# Minibinder variants against a Thermoactinomycetaceae DUF4937 protein

The starting design is a 76-residue minibinder with four helices. It lies across the strands of its target, a DUF4937 domain-containing protein from Thermoactinomycetaceae, and reaches the target's N-terminal helix.

Target sequence: MEIPDKGSITRTLKGKWLRAADCMIAPGQETHFLNVQQTVWNPALAQSAGMFGGMVAKAIHPPVRYLIFSFWEEEAQRTYTKKVAQLRQQAETDRDTITITGYLVEENERWLVTG

Starting binder: DELEEFRNILLQITDDEELKEELREAVRAWKAGVPGYTKRLARVVFRIVKEAARRVLEEDDEEIFEKLRELISSFI

Modelled complex:
């Protein structure tokens, strides 16, 4: 019986950062969003050593939204974060049609909730 | 839809009732458009996935492993 992929699981356990992208897409712009994801964002992610996979969830009722999660080692997420501003400029020619809000979550981060 | 299926898989890979309730609340609030819940949703997802990964390594749970593989993918 084959042993589970320990490399992938070890990276998940070593990864201390989750990056979340909350993408809201204007009506009629889903094909454009997916094209930008494939031509700009996916290649940048592929070049990032220390990014361990991701998860994609789509909410299909209007407006169309995508939640994209990715798991990162610390060095890789720092390097990628420096590239994000440049990649946004390359990818976003019309910011009114796709709104991306990014979140970075550290494992064991304590968020102070004052409510 | 795909978000609800995503939530349902996450509910299947943790036994922590507090995390399950946090996930349900975060998904409901996010779908209702409550501001600020995306980061809470991300945090709860992260905790569930990390717990599940530990169980796969320590308990050799084949069912959780397959569910994690379904959730975790590389864009590469």
């Amino acid at each position: 019986m084959e042993i589970p992929d320990k490399g992938s699981i070890t990276r998940t356990l070593k990864g201390k950062w989750l990056r979340a992208a909350d993408c809201m897409i204007a009506p009629g712009q889903e094909t454009h969003f997916l094209n930008v994801q494939q031509t700009v964002w996916n290649p940048a992610l592929a070049q990032s050593a220390g990014m361990f996979g991701g998860m994609v969830a789509k909410a299909i009722h209007p407006p169309v939204r995508y939640l994209i999660f990715s798991f990162w080692e610390e060095e890789a997420q720092r390097t990628y974060t420096k590239k994000v501003a440049q990649l946004r400029q390359q990818a976003e020619t019309d910011r009114d049609t796709i709104t991306i809000t990014g979140y970075l979550v550290e494992e064991n981060e304590r968020w102070l909730v004052t409510g | 839809d795909e978000l609800e299926e995503f939530r349902n898989i996450l509910l299947q890979i943790t036994d922590d009732e507090e995390l399950k309730e946090e996930l349900r609340e975060a998904v409901r609030a996010w779908k209702a458009g409550v501001p600020g819940y995306t980061k809470r949703l991300a945090r709860v997802v992260f905790r569930i996935v990390k717990e599940a990964a530990r169980r796969v390594l320590e308990e050799d749970d084949e069912e959780i492993f397959e569910k994690l593989r379904e959730l975790i993918s590389s864009f590469i």

Binder helix 3 runs from target Asp22 and Tyr103, past Phe69 and Phe71, to Ile9 and Leu13. The binder's N-terminus lies beside target Lys58, helix 2 meets target Asp22 and Arg65, and the C-terminal loop follows the target backbone at Gly54.

All structures and binding effects here are computed, so however plausible they look, none is a measurement. Each variant is built on and compared with the reference, the best design up to that point.

## The ends of the binder

S73A removes the hydroxyl from a loop serine whose backbone hydrogen-bonds to that of target Gly54. Predicted outcome: loss of affinity. Binder Ala73 only grazes target Met1, and the backbone bond is gone. Alanine could make the same bond, so serine may help by shaping the loop.

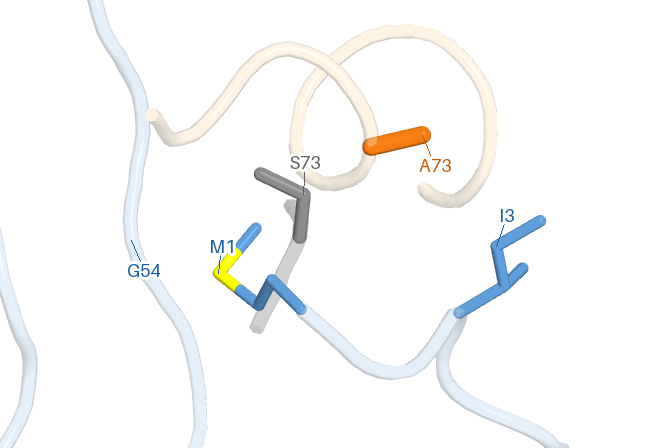
S73A near target Met1, Ile3 and Gly54, with the old side chain in gray, the new one in orange and target residues in blue. Only one of the repeated predictions is pictured each time, with dashes for its possible hydrogen bonds; the description keeps to bonds found in a majority of the models.

D1M+F6L changes an aspartate that brushes target Lys58 through His61 and a phenylalanine resting on target Met55, Ala57 and Phe69. This variant is predicted to be a stronger binder than the starting design, and becomes the reference. Binder Met1 forms a backbone hydrogen bond with target Lys58, while Leu6 no longer reaches target Phe69. Better backbone pairing may outweigh the lost packing, although the two effects are not separated.

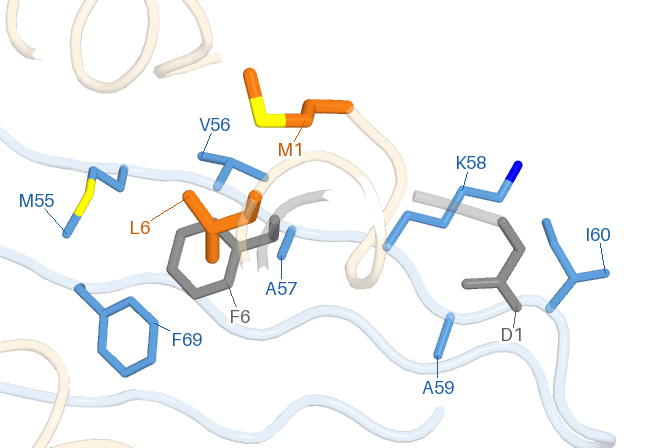
D1M+F6L beside target Met55 through Ile60 and Phe69.

L3K puts a charge in place of a leucine that touches target Ala57 and pairs with the backbone of target Lys58. With this mutation, predicted affinity falls sharply. No reliable bound arrangement emerges, so new contacts cannot be described. Lysine may fit poorly against a nonpolar patch with a positive residue next to it.

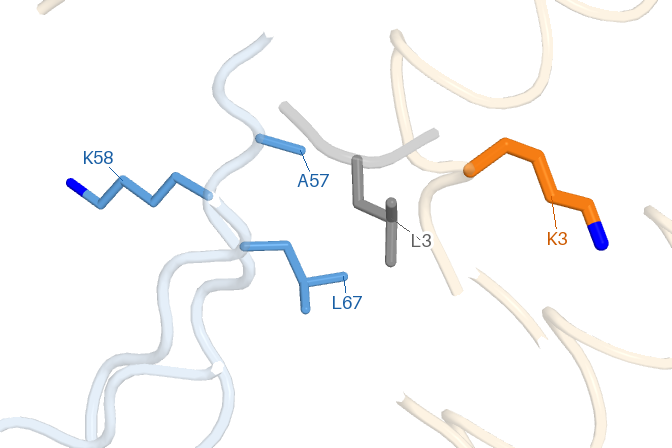
L3K laid onto the earlier design's pose, with target Ala57, Lys58 and Leu67.

## Helix 3 across the target's strands

A42L enlarges an alanine that sits against target Phe69. According to the prediction, this variant binds worse than the reference. Leu42 adds contacts with target Leu18, Ala20, Leu67, Tyr103 and Val105, but binder Lys39 and Arg43 both lose target Val105. The added bulk probably disturbs how the surrounding helix is seated.

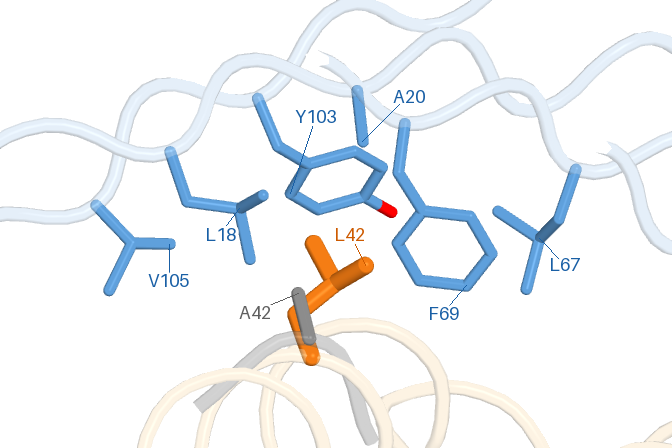
A42L among target Leu18, Ala20, Leu67, Phe69, Tyr103 and Val105.

K39V+K50Y replaces two binder lysines. Lys39 lies on target Tyr103 and Val105, while Lys50 hydrogen-bonds to the backbone of target Thr12, Leu13 and Gly15 and forms a salt bridge with Glu107. The predicted outcome is a loss of affinity. Val39 keeps only target Tyr103, and Tyr50 touches target Leu13 and Glu107 without the polar bonds. Lysine's positive tip likely suits the exposed carbonyls at the end of the target helix, though either mutation could contribute.

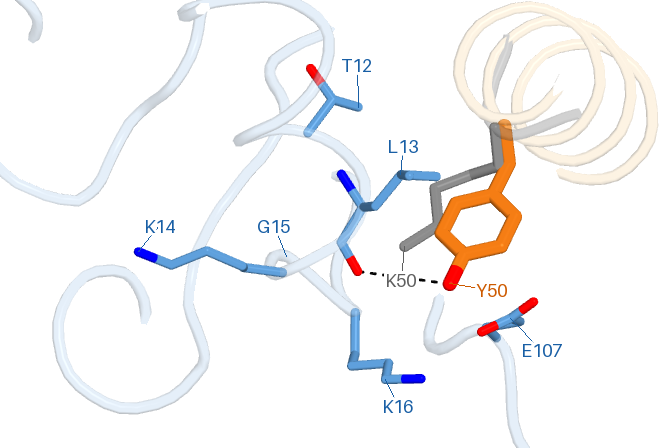
K50Y with target Thr12 through Lys16 and Glu107.

## The C-terminal loop and the patch around target Met55

A29K+I76R alters an alanine with no lasting target contact and the terminal isoleucine, which touches target Gln37 and Val56. The variant is modelled as a stronger binder than the reference, and both mutations are carried forward. Lys29 also lacks a steady partner, while Arg76 rests on target Ala46 and hydrogen-bonds to its backbone. Binder Ser73 regains its bond to target Gly54, and binder Phe75 reaches target Asn42. A better anchored tail is a plausible reason, but a contribution from Lys29 cannot be excluded.

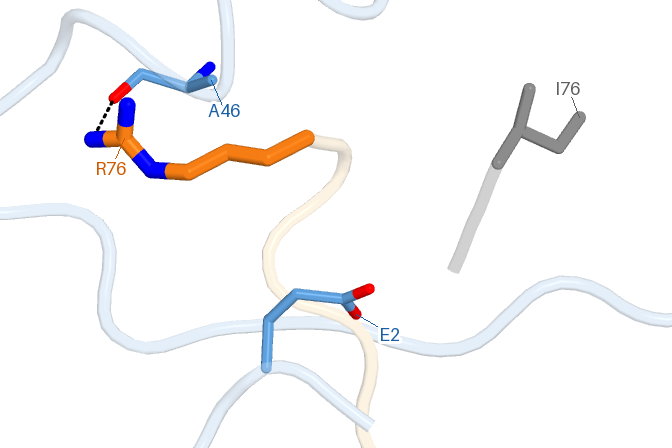
I76R with target Glu2 and Ala46, the old binder laid onto the new pose.

I72F introduces a ring at a loop position that touches target Gly53. With the binder modified this way, its computed affinity falls. Phe72 additionally reaches target Met55 and Phe71, but binder Ser73 loses its bond to target Gly54 and binder Phe75 leaves target Asn42. Accommodating the ring seems to pull the neighbouring loop out of place.

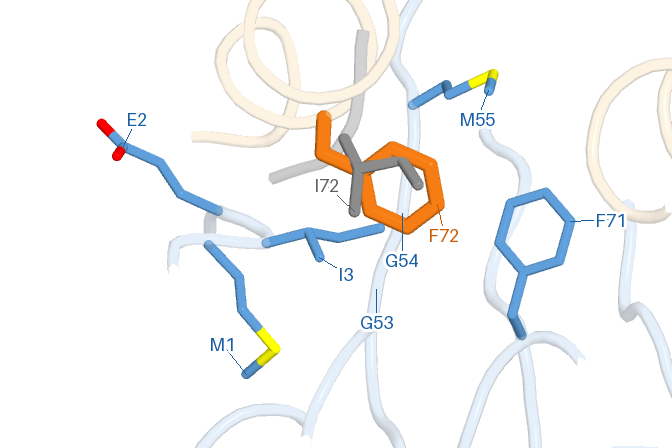
I72F near target Gly53, Gly54, Met55, Phe71 and the target's N-terminus.

L6F restores the starting phenylalanine where leucine now touches only target Met55. The prediction has this variant binding better than the reference, which it replaces. Phe6 again spans target Met55, Ala57 and Phe69, and its broad ring probably covers this nonpolar patch more fully. This suggests that the earlier D1M+F6L gain comes from D1M, although the background differs.

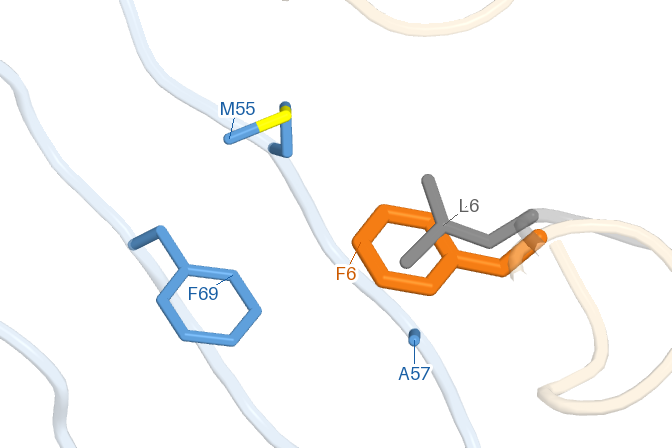
L6F against target Met55, Ala57 and Phe69.

I72M+S73A changes an isoleucine now lying against target Ile9 and Met55, along with the serine bonded to target Gly54. Predicted outcome for the pair: reduced affinity. Met72 touches target Gly53 instead, Ala73 just skims target Pro4, and the Gly54 bond disappears. The bond is also lost with S73A alone, which again points to altered loop geometry.

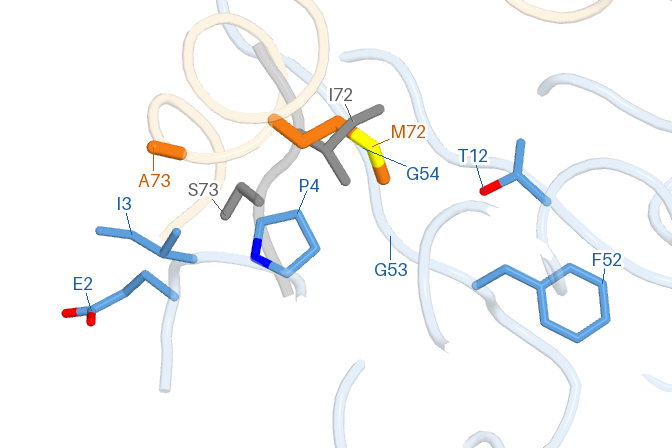
I72M+S73A near target Pro4, Thr12, Phe52, Gly53 and Gly54.

## Aromatic contacts and their neighbours

K39W+F46V replaces the lysine on target Tyr103 and Val105 and a phenylalanine nestled among target Lys16, Trp17, Leu18, Phe71 and Val105 through Glu107. This variant is expected to be a far weaker binder than the reference. Trp39 touches only target Tyr103, and Val46 meets target Leu18, Glu107 and Trp111. Valine probably leaves much of the ring's space empty, though the tryptophan may add to the loss.

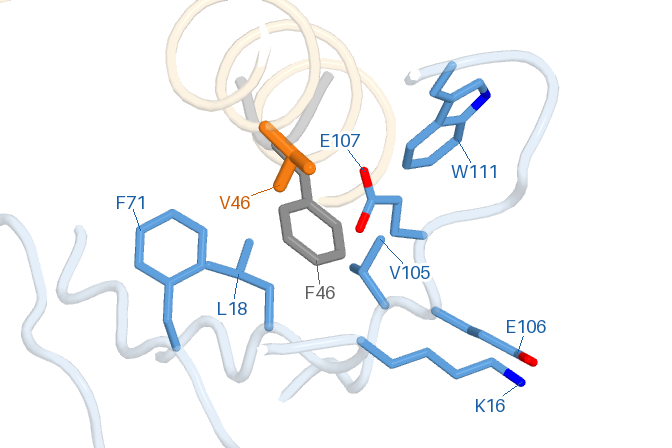
F46V among target Lys16, Leu18, Phe71, Val105, Glu107 and Trp111.

L41F+F75P changes a leucine on target Leu67 and a phenylalanine that contacts target Asn42, Leu45, Met51, Gly54 and Ile68. Through these mutations, predicted affinity drops steeply. Phe41 keeps the same partner, but Pro75 retains only target Met51. The likeliest cause is the loss of the ring at binder position 75, compounded by proline's restricted backbone, but neither mutation is tested alone.

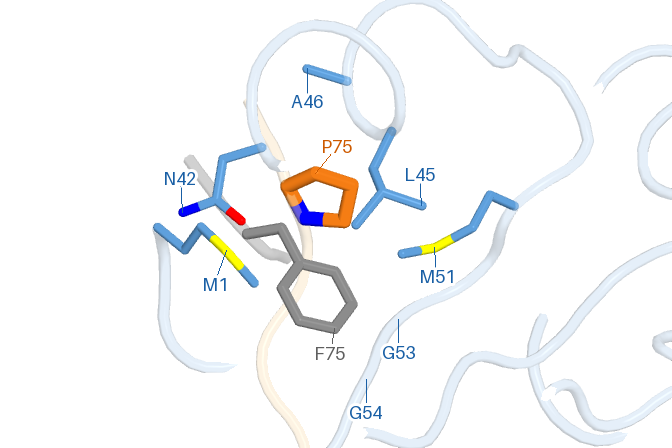
F75P near target Asn42, Leu45, Met51 and Gly54.

W30Y+I72M replaces a tryptophan that hydrogen-bonds to target Asp22 and lies against Ala59, Arg65 and Leu67, plus the isoleucine on target Ile9 and Met55. By the prediction, the variant binds less well than the reference. Tyr30 hydrogen-bonds to target Asp22 and Arg65 but misses Ala59. Met72 trades target Met55 for Thr12 and Gly53, and binder Ser73 loses its backbone bond. Both the smaller ring and the rearranged loop could be responsible.

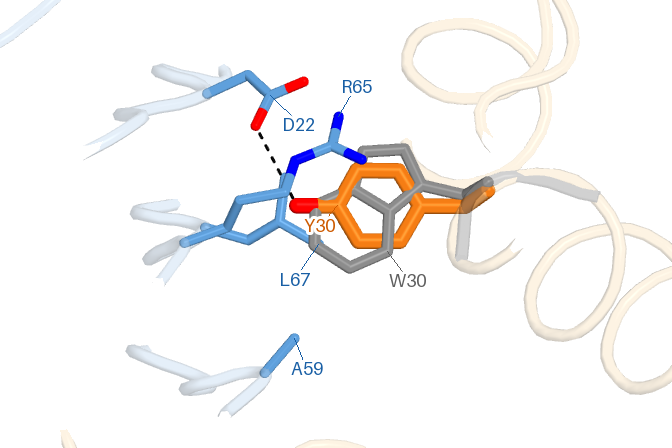
W30Y with target Asp22, Ala59, Arg65 and Leu67.

## Along the target's N-terminal helix

A53Y+E62Y places tyrosines at an alanine touching target Leu13 and a glutamate salt-bridged to target Lys6. Predicted outcome: essentially no change in affinity, so the reference stays. Tyr53 spreads over target Ile9, Thr12 and Leu13, while Tyr62 gives up the salt bridge and touches target Ile3. New packing may roughly offset that loss and the reduced contacts of binder Phe46.

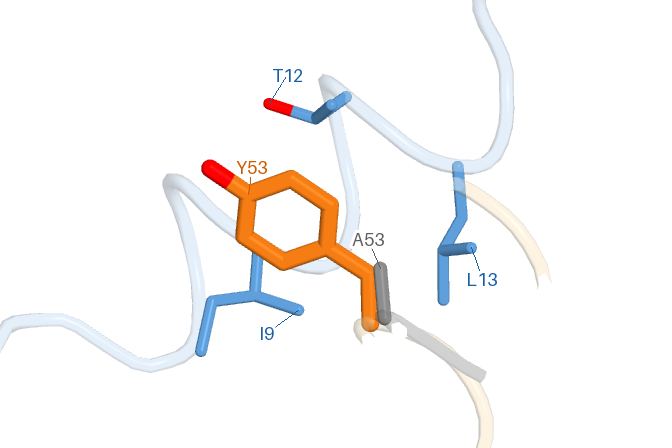
A53Y against target Ile9, Thr12 and Leu13.

## The central strands and the flanking sites

A42I+I72M changes the alanine on target Phe69 and the isoleucine on target Ile9 and Met55. The variant is computed to be a weaker binder than the reference. Ile42 adds target Ala20, Tyr103 and Trp111, and Met72 exchanges target Met55 for Gly53. As with A42L, binder Lys39 and Arg43 lose target Val105, which suggests crowding, although Met72 may share the responsibility.

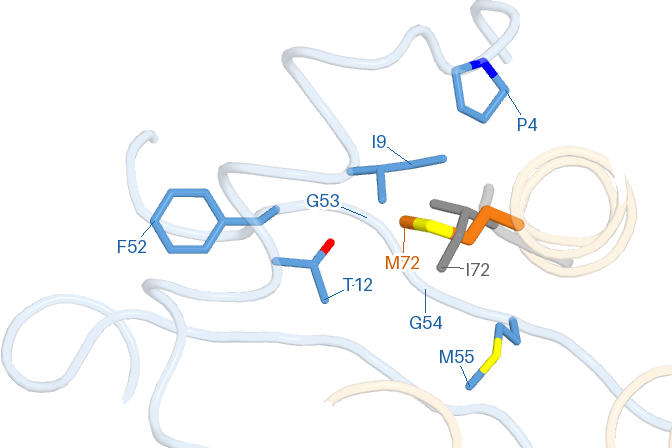
I72M near target Pro4, Ile9, Thr12, Gly53 and Met55.

W30Y+A42I alters both the tryptophan on target Asp22, Ala59, Arg65 and Leu67 and the alanine on target Phe69. With the two combined, modelled affinity falls a long way. Tyr30 again misses target Ala59, and Ile42 again reaches target Ala20, Tyr103 and Trp111. The loss exceeds that of either mutation paired with I72M, perhaps because two disturbances on the same face are harder to absorb.

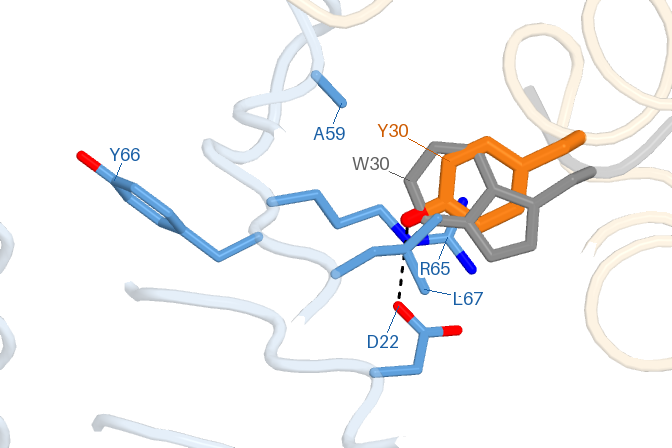
W30Y beside target Asp22, Ala59 and Arg65 through Leu67.

A42W+I72V greatly enlarges the alanine facing target Phe69 and shortens the isoleucine on target Ile9 and Met55. According to the prediction, this variant binds far worse than the reference. Trp42 contacts target Leu18, Ala20, Phe69 and Tyr103, while Val72 touches only target Pro4. Binder Lys39 and Arg43 once more lose target Val105, consistent with a wedge under helix 3, here accompanied by poorer loop packing.

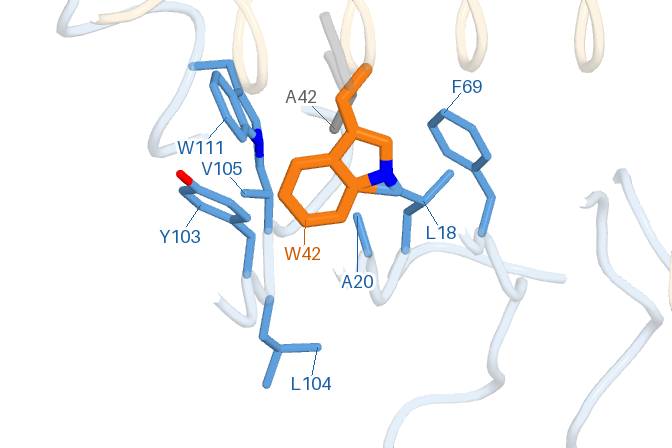
A42W among target Leu18, Ala20, Phe69, Tyr103 and Val105.

K50G+F75S removes the lysine that links the end of the target helix to target Glu107, and the ring lying among target Asn42, Leu45, Met51, Gly54 and Ile68. The predicted outcome is a large loss of affinity. The binder shifts, leaving Gly50 in faint contact with target Trp111 and Ser75 hydrogen-bonded to the backbone of target Met51 and Phe52. These bonds apparently cannot replace the lost interactions, and glycine may also destabilize helix 3.

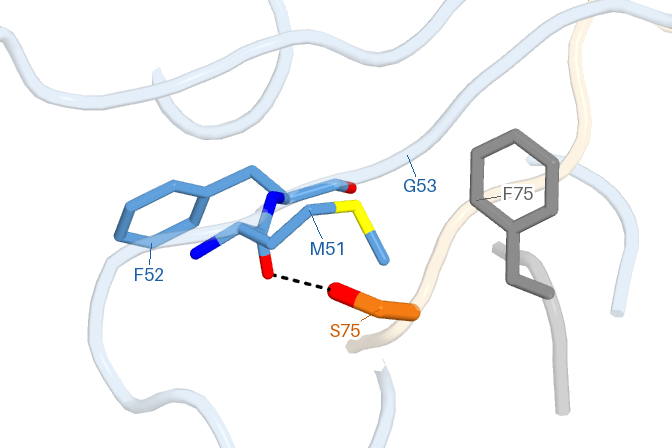
F75S with target Met51, Phe52 and Gly53, the old binder laid onto the new pose.

R43K+F75Y changes an arginine on target Val105 and Trp111, and the same phenylalanine beside target Leu45 and Ile68. The variant is predicted to bind about as well as the reference, which is kept. Lys43 retains target Val105, binder Arg47 picks up target Trp111, and Tyr75 keeps the ring's partners except target Ile68. Conserving the charge and the ring probably preserves most of the fit.

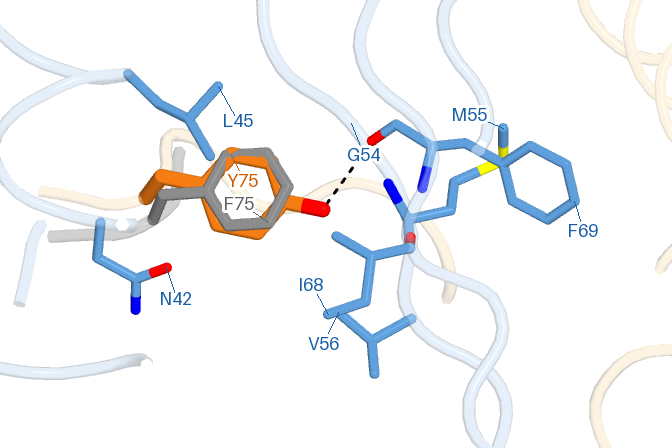
F75Y near target Asn42, Leu45, Gly54 and Ile68.

## The whole interface

The best design overall carries D1M+A29K+I76R, with phenylalanine at position 6 as in the start. It is predicted to bind far better than the starting design, and its interface is modelled with confidence.

Final binder: MELEEFRNILLQITDDEELKEELREAVRKWKAGVPGYTKRLARVVFRIVKEAARRVLEEDDEEIFEKLRELISSFR

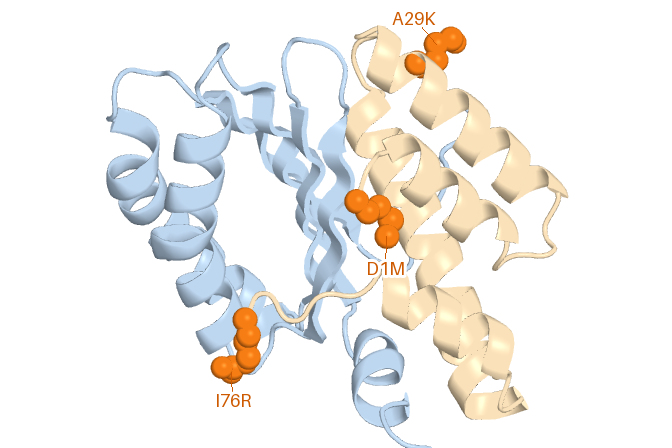
The final complex, with the target in pale blue, the binder in pale orange and side chains that differ from the start as orange spheres.

The predictions favor a binder with large aromatic side chains on the target's nonpolar patches: Phe6 over target Met55, Ala57 and Phe69, Trp30 by target Ala59 and Leu67, Phe46 against target Leu18 and Phe71, and phenylalanine or perhaps tyrosine at 75. Binder Lys50 supplies the polar complement to the target's helix end and Glu107. Among these, only Phe6 is tested alone; the rest are inferred from paired mutations.

They also favor a small alanine at binder position 42, leucine at 3, and Ile72 and Ser73 in a loop that pairs with target Gly54. Binder Met1 and Arg76 appear to help secure the chain ends to the target backbone. The changes to avoid are lysine at 3, bulk at 42, shrinking the aromatic anchors, removing Lys50 and reshaping the loop at 72 and 73. On this target, a side chain that touches more residues can still lower predicted affinity, apparently by unseating its neighbours.